A histidine on one of the target's loops marked one end of the site, where the starting design met it with an aspartate. The target was the PTS sugar transporter subunit IIA from Mycoplasmoides fastidiosum, and the binder was a 63-residue minibinder. All structures and outcomes described here were computed, not measured.

Target sequence: MSQQSKLFDPDMLAWSDEIKDWKTAVYKGVDLLVQQNKATPELATAIFATTDKFGPYYVFEPGLALLHAEPNSHSLTAATSTLILKDNVIFADQADKQARIIITMAAPDSNSHIDLIAEFSKVFGDQELKNQILQVQSLTEFKKLVKI

Starting binder sequence: SVQKLIDRIFKKYYKKAKTKEEKKILKKAKKSFKRTDPEVEESVEKFIEKGFKIIFIDFGGKQ

Structure prediction before any mutation:
């Protein structure tokens, strides 16, 4: 229960009814990190480069994405931001790669990179919690579910 | 059982690894996934496998 709050920081949490485009979602997710000095804006460029190289492989399943790039100098402190959209956006024009729960990862080194991905996988491996998160209708509801 | 699941997924990617660095990263991933001992089975496997795959790709692994 309290371990879920370590992945989700309320200071890097936002809701948007207006974002309909995946690139705007990437910029917003990165900006939440930048505003808290966890990353530089160039992390967004690195995520776009990763998408060009490998496709939107970071869309774990419909509704859920973990945006990230390789460990790099654009990540200052290990952290995640959470952007929740009203509706799924399609990533890189691939219709099966849609998400509305968009977690963006800053990881300055290989250990923090691995640990954040492992933590994300373990949290969302809880099928009941994952399904409830995918259906949230407000930040208040989300905060209650993840106990932040 | 989650420990055995993590070992099975680890071995899958360890066989695919071509370099000492890729093998080192996979050992770190195995250790990180094992720090928690949940009893959750099939849904956990899918997400653990995706996590290993992403880590492998991120550090130069071929998929």
């Amino acid at each position: 229960m309290s371990q879920q709050s370590k992945l989700f920081d309320p200071d890097m949490l936002a809701w948007s009814d207006e974002i309909k485009d995946w690139k705007t979602a990437v910029y917003k997710g990165v900006d939440l990190l930048v505003q808290q000095n966890k990353a530089t804006p160039e992390l967004a460029t690195a995520i776009f480069a990763t998408t060009d190289k490998f496709g939107p492989y970071y869309v774990f399943e419909p509704g859920l994405a973990l945006l990230h790039a390789e460990p790099n100098s654009h990540s200052l402190t290990a952290a995640t931001s959470t952007l929740i959209l009203k509706d799924n956006v399609i990533f890189a024009d691939q219709a099966d790669k849609q998400a509305r729960i968009i977690i963006t990862m800053a990881a300055p080194d290989s250990n923090s990179h691995i640990d954040l991905i492992a933590e994300f996988s373990k949290v969302f491996g809880d099928q009941e919690l994952k399904n409830q998160i995918l259906q949230v209708q407000s930040l208040t509801e989300f905060k209650k579910l993840v106990k932040i | 059982s989650v420990q055995k699941l993590i070992d099975r997924i680890f071995k899958k990617y360890y066989k695919k690894a071509k370099t000492k660095e890729e093998k080192k990263i996979l050992k770190k991933a195995k250790k990180s996934f094992k720090r928690t001992d949940p009893e959750v089975e099939e849904s956990v496997e899918k997400f653990i496998e995706k996590g290993f795959k992403i880590i492998f790709i991120d550090f130069g692994g071929k998929q």

## Trial 1: Ile25Leu and Ile57Val

The binder's Ile25, in helix 2, rested against target Ile114, while Ile57, in helix 3, lay on target Phe54 and Tyr57. With leucine and valine in their places, the design was a poorer predicted binder than the start. The model could not place it reliably, so neither substitution could be singled out or explained through contacts.

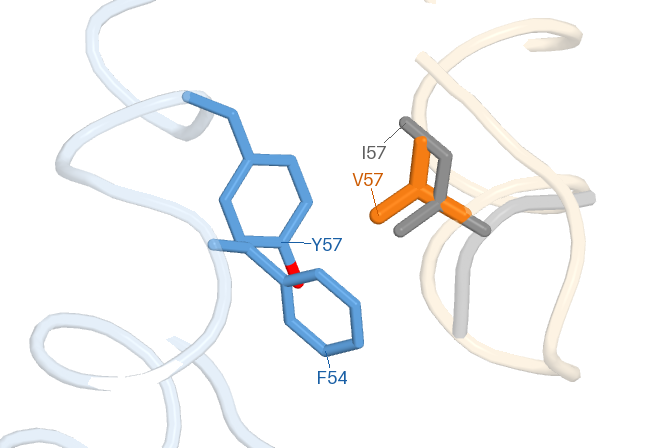
Ile57Val beside target Phe54 and Tyr57, with the old side chain in gray, the new one in orange and target residues in blue. The close-ups each come from a single predicted structure, whose polar contacts are dashed; a bond that most other predictions lack is treated as absent in the text.

## Trial 2: Phe47Ala

Phe47, in binder helix 3, touched target Phe60, Glu61, Leu64, Ser121, Phe124, Gly125 and Lys130, and made a backbone hydrogen bond to Ser121. Replacing it with alanine was expected to enhance affinity, and the variant became the running best.

Ala47 kept the hydrogen bond and the packing on Phe60 and Ser121, while binder Lys50 gained a salt bridge to target Glu61. The ring may have been too bulky to let the helix settle, despite its many contacts.

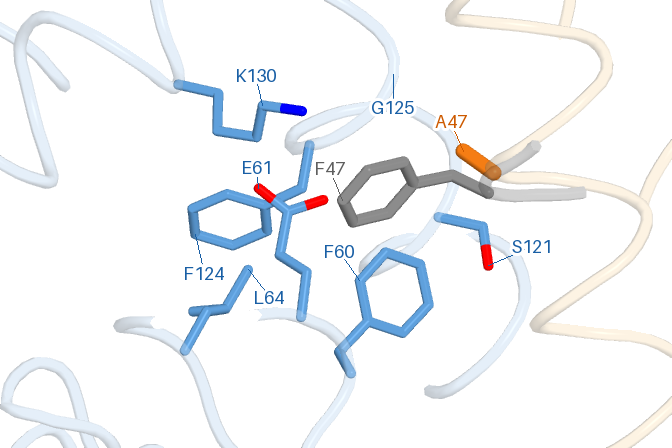
Phe47Ala with target Phe60, Glu61, Leu64, Ser121, Phe124, Gly125 and Lys130.

## Trial 3: Gly51Ile

Gly51, one turn further along helix 3, only grazed target Phe60, Ile117 and Ser121. Isoleucine made the design much less likely to bind, by the model, than the running best. No dependable binding arrangement emerged. A branched side chain probably had too little room where the helix passed so close to the target.

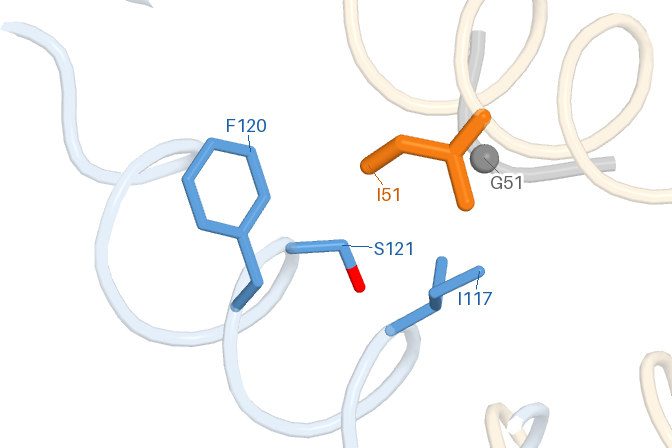
Gly51Ile near target Ile117, Phe120 and Ser121.

## Trial 4: Lys50Leu

The binder's Lys50 lay against target Phe60, hydrogen-bonded to its backbone and formed the salt bridge with Glu61. Leucine here was predicted to be harmful, and it left the binder's position uncertain. Leucine retains a nonpolar surface but has no charged tip, which suggested that lysine's polar interactions helped locate the helix.

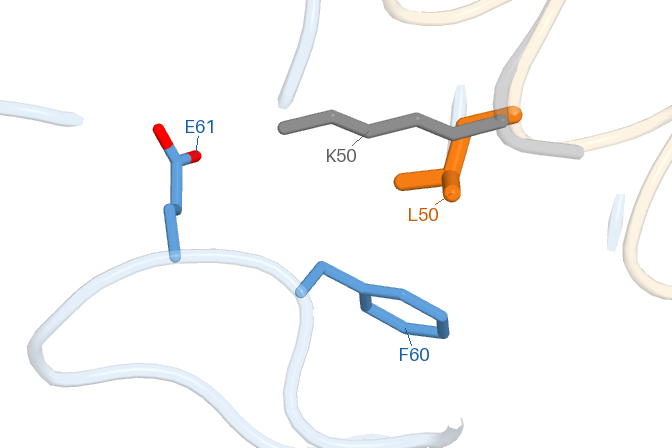
Lys50Leu beside target Phe60 and Glu61.

## Trial 5: Pro38Phe and Lys46Asn

Neither Pro38, in the loop between binder helices 2 and 3, nor Lys46, in helix 3, had a stable target contact in the running best. Changing them to phenylalanine and asparagine gave a far better predicted binder, and both substitutions were carried forward.

Phe38 lay against target Ser121 and Lys122, whereas Asn46 made no lasting contact. Binder Asp37 gained a backbone hydrogen bond to Lys122, and Val40 and Val44 came to rest on target Asp126 and Gly125, respectively. The ring may have helped seat the loop, though the paired changes left the credit undivided.

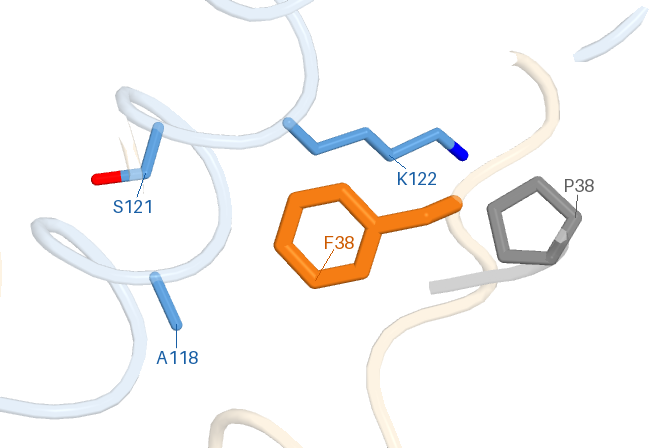
Pro38Phe with target Ala118, Ser121 and Lys122.

## Trial 6: Lys28Gln and Gly51Ile

Lys28, in binder helix 2, hydrogen-bonded to target Ser110 and Asn111 and leaned on Ile114, while Gly51 skimmed Phe60, Ile117 and Ser121. Glutamine and isoleucine together were expected to reduce affinity sharply.

Gln28 kept only the Ile114 contact. Ile51 pressed on target Phe60, Ile117, Phe120 and Ser121, and binder Ala47 lost its hydrogen bond and packing with Ser121. Isoleucine may have propped the helix away from the surface, and the cost of Lys28Gln could not be separated from that.

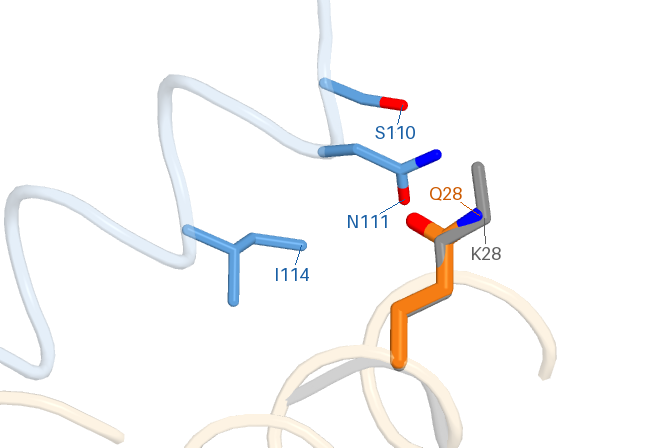
Lys28Gln near target Ser110, Asn111 and Ile114.

## Trial 7: Ser43Asp and Gly51Ile

Ser43, in the binder's loop, made a backbone hydrogen bond with target Gln127, and Gly51 lay just within reach of Phe60, Ile117 and Ser121. The variant with aspartate and isoleucine was much less likely to bind, by the model.

Asp43 hardly reached Gln127, while Ile51 packed against the glycine's former neighbors. Binder Ile25 lost target Ile114, Phe33 lost Ser121, and the bond between Ala47 and Ser121 disappeared again. Crowding at position 51 could have been enough to explain this, leaving the aspartate's share unclear.

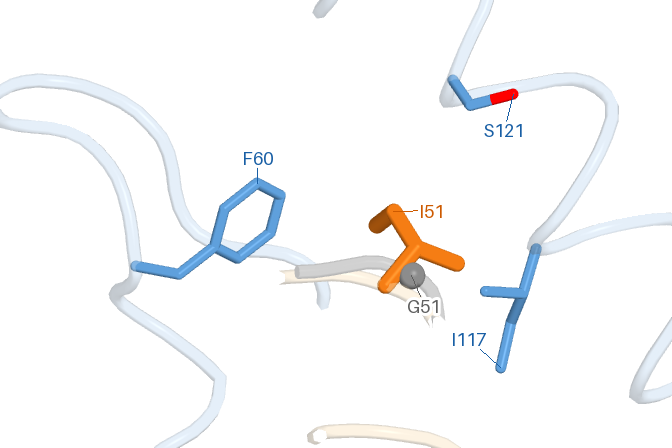
Gly51Ile with target Phe60, Ile117 and Ser121.

## Trial 8: Ile55Leu

Ile55, in binder helix 3, covered target Ile114 and Ile117. Leucine was predicted to be harmless but brought no clear gain, so the running best kept isoleucine. Leu55 touched the same residues, suggesting that this nonpolar patch accepted either branching pattern.

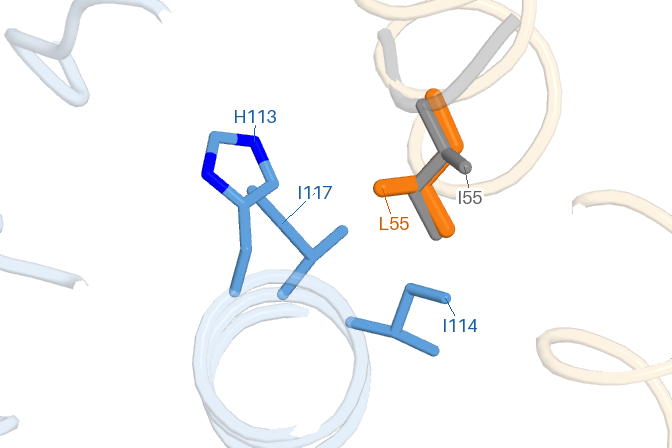
Ile55Leu beside target His113, Ile114 and Ile117.

## Trial 9: Ile48Ser

The binder's Ile48, also in helix 3, only brushed target Ser121. Serine in its place produced a far poorer predicted binder.

Ser48 had no stable target contact. Binder Val40 lost its packing on target Asp126, Glu39 came close to that same negative charge, and Ile54 picked up target His68. Since Ile48 had offered so little directly, it may have supported the binder's own core and loop.

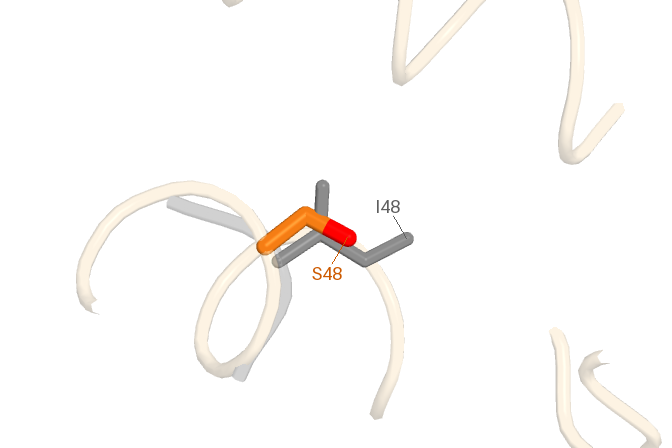
Ile48Ser, with no target residue close enough to be drawn.

## Trial 10: Ser32Asn and Gly51Ala

Ser32, in binder helix 2, hydrogen-bonded to target Asp115, and Gly51 lightly touched Phe60, Ile117 and Ser121. Introducing asparagine and alanine was predicted to be very harmful.

The binder shifted on the target. Asn32 kept the Asp115 bond and added Ile114, while Ala51 met Ile117. Binder Ile25 moved from Ile114 to Ser110, Lys28 traded Ser110 and Ile114 for a salt bridge with Asp115, and Ala29 reached Ile114. Both new side chains were larger, so either could have displaced the helices.

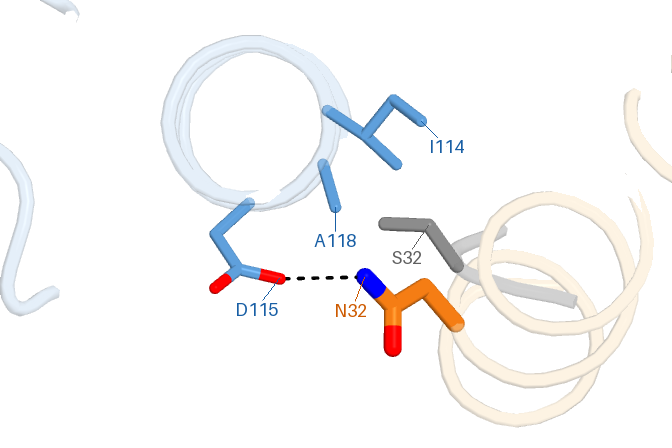
Ser32Asn near target Ile114, Asp115 and Ala118.

## Trial 11: Arg35Lys

Arg35, in binder helix 2, formed a salt bridge with target Asp115. Lysine left predicted affinity about the same and was not carried forward. It preserved the bridge, so either positive group appeared adequate here.

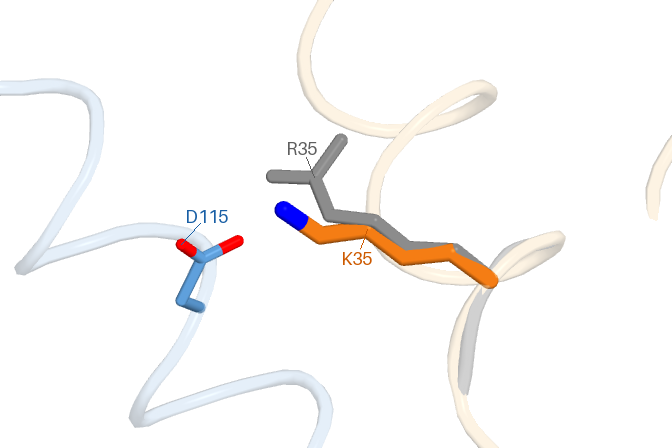
Arg35Lys beside target Asp115.

## Trial 12: Phe33Met

The ring of Phe33, in binder helix 2, sat on target Ala118 and Ser121. A large drop in affinity was expected when methionine replaced it.

Met33 touched the same residues, but the surroundings changed. Binder Lys28 lost its bond to target Ser110, Arg35 lost its bridge to Asp115, and the backbone bond to Lys122 passed from Asp37 to Ser32. Binder Phe59 also reached Ile114. The rigid ring probably held helix 2 in position better than a flexible chain could.

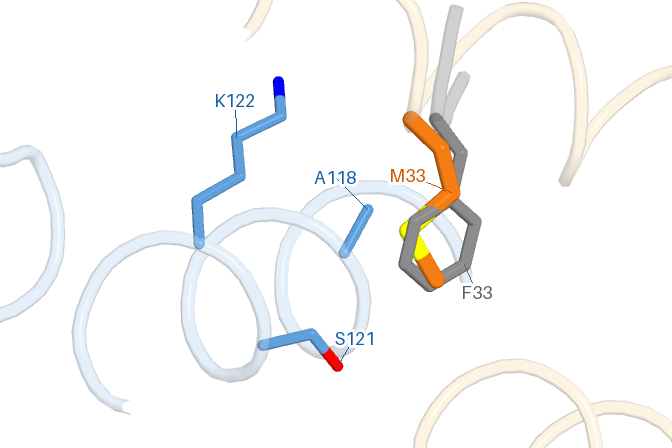
Phe33Met with target Ala118, Ser121 and Lys122.

## Trial 13: Gly51Ile

Gly51, with its faint contacts to target Phe60, Ile117 and Ser121, was again changed alone to isoleucine, now in the design carrying Phe38 and Asn46. By the model, this variant was far less likely to bind. It could not be positioned with confidence, which supported the inference that isoleucine did not fit between helix and target.

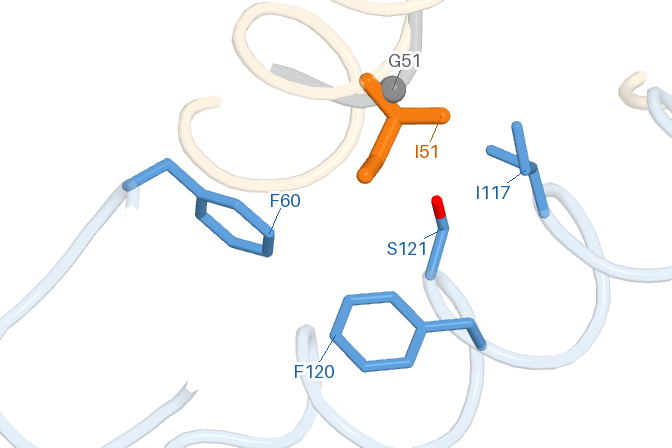
Gly51Ile near target Phe60, Ile117, Phe120 and Ser121.

## Trial 14: Asp58Met

The binder's Asp58, in helix 3, hydrogen-bonded to target Tyr57, His68 and His113 and also rested on Tyr57. With methionine, the design was a poorer predicted binder.

Met58 spread across target His68, Ala69, Glu70, Pro71 and His113 without those bonds, and binder Lys28 added packing on Asn111. The wider contact apparently did not replace a carboxylate suited to the tyrosine hydroxyl and histidine rings.

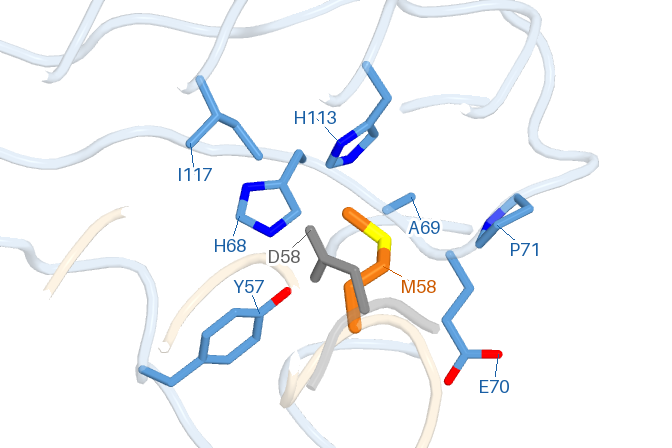
Asp58Met among target Tyr57, His68, Ala69, Glu70, Pro71, His113 and Ile117.

## Trial 15: Lys28Gln and Lys50Leu

Binder Lys28 engaged target Ser110, Asn111 and Ile114, while Lys50 held Phe60 and Glu61. Swapping them for glutamine and leucine was expected to reduce affinity greatly.

Gln28 retained only Ile114, and Leu50 moved to target Ser121 and Phe124. Binder Ala47 gained Gly125 and Ile54 gained Ile117 and Phe120, but Phe33, Val40 and Val44 lost Ser121, Asp126 and Gly125, respectively. Removing polar anchors from both helices may have let the binder slip.

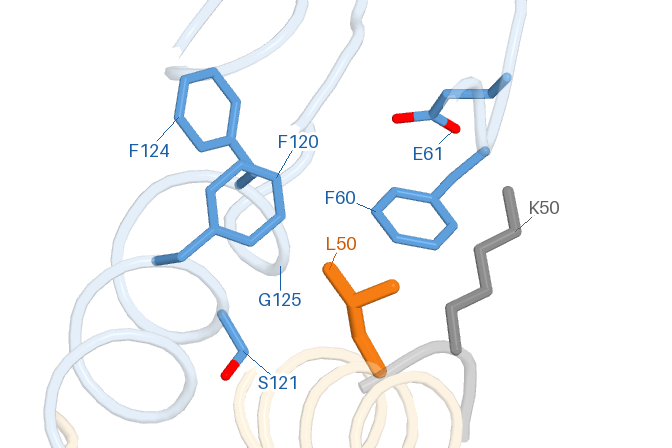
Lys50Leu with target Phe60, Glu61, Phe120, Ser121, Phe124 and Gly125.

## Trial 16: Ser43Ala

Ser43, whose link to target Gln127 was a backbone hydrogen bond, was changed to alanine. The substitution was predicted to be strongly harmful. Ala43 touched Gln127 without that bond. The serine hydroxyl may have shaped the loop where it entered helix 3, although the contacts did not explain so large an effect.

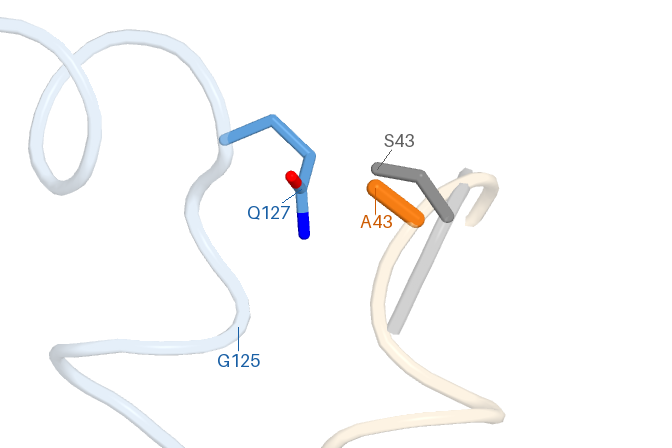
Ser43Ala beside target Gly125 and Gln127.

## Trial 17: Glu42Ile and Ile54Val

Glu42, in the binder's loop, scarcely reached target Gly125, and Ile54, in helix 3, lay on Tyr57 and Phe60. Isoleucine and valine at these positions made the design less likely to bind, by the model. Ile42 remained marginal, while Val54 kept both aromatic partners and added His68. The contacts offered no clear cause.

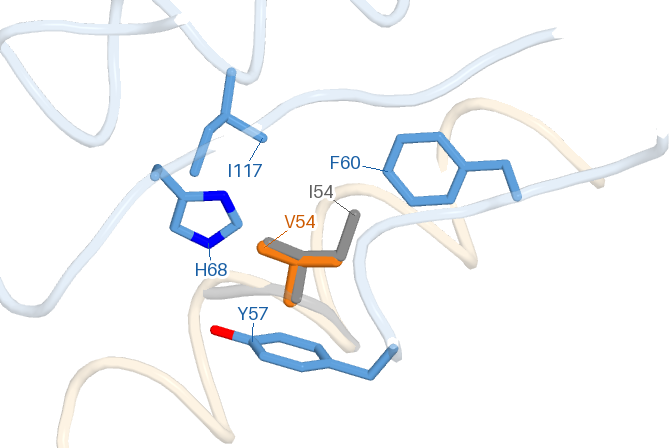
Ile54Val near target Tyr57, Phe60, His68 and Ile117.

## The final design and the target's preferences

The best design overall came from trial 5 and carried Pro38Phe, Lys46Asn and Phe47Ala. It was a far better predicted binder than the start, with a confidently modelled interface.

Final binder sequence: SVQKLIDRIFKKYYKKAKTKEEKKILKKAKKSFKRTDFEVEESVENAIEKGFKIIFIDFGGKQ

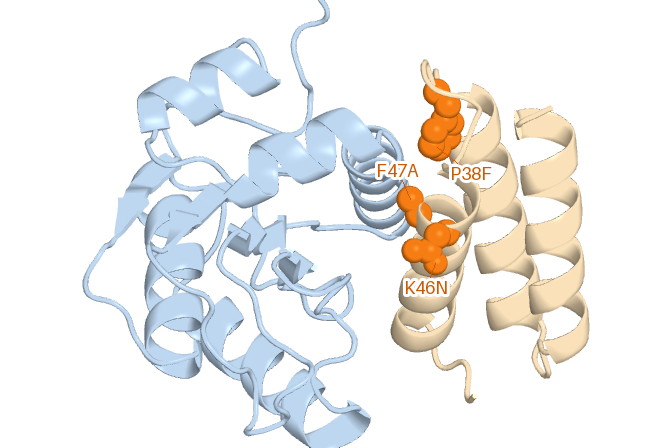
The whole final complex, with the target in pale blue, the binder in pale orange and side chains that differ from the start as orange spheres.

The predictions favored a binder whose helix 3 could lie close to target Phe60, Ile117 and Ser121, with alanine at position 47 and glycine at 51. Around that close approach they favored nonpolar support: Phe33 over target Ala118 and Ser121, isoleucine or leucine at 55 over Ile114 and Ile117, and Ile48 despite its slight contact. Binder Ile25, Ile54, Ile57 and Phe59 added packing but were not tested individually. In the loop, Phe38 beside target Ser121 and Lys122 was favored in combination with Asn46, and serine was preferred at 43.

Among polar contacts, the predictions favored Lys50 at target Glu61 and the Phe60 backbone, Asp58 among Tyr57, His68 and His113, and either arginine or lysine at 35 opposite Asp115. Binder Lys28 and Ser32 also supplied hydrogen bonds, though their separate value remained uncertain. The changes to avoid, by the model, were adding bulk at 47 or 51, weakening the nonpolar support at 33 or 48, and exchanging well-placed polar groups for nonpolar ones, even when the replacement touched more of the target.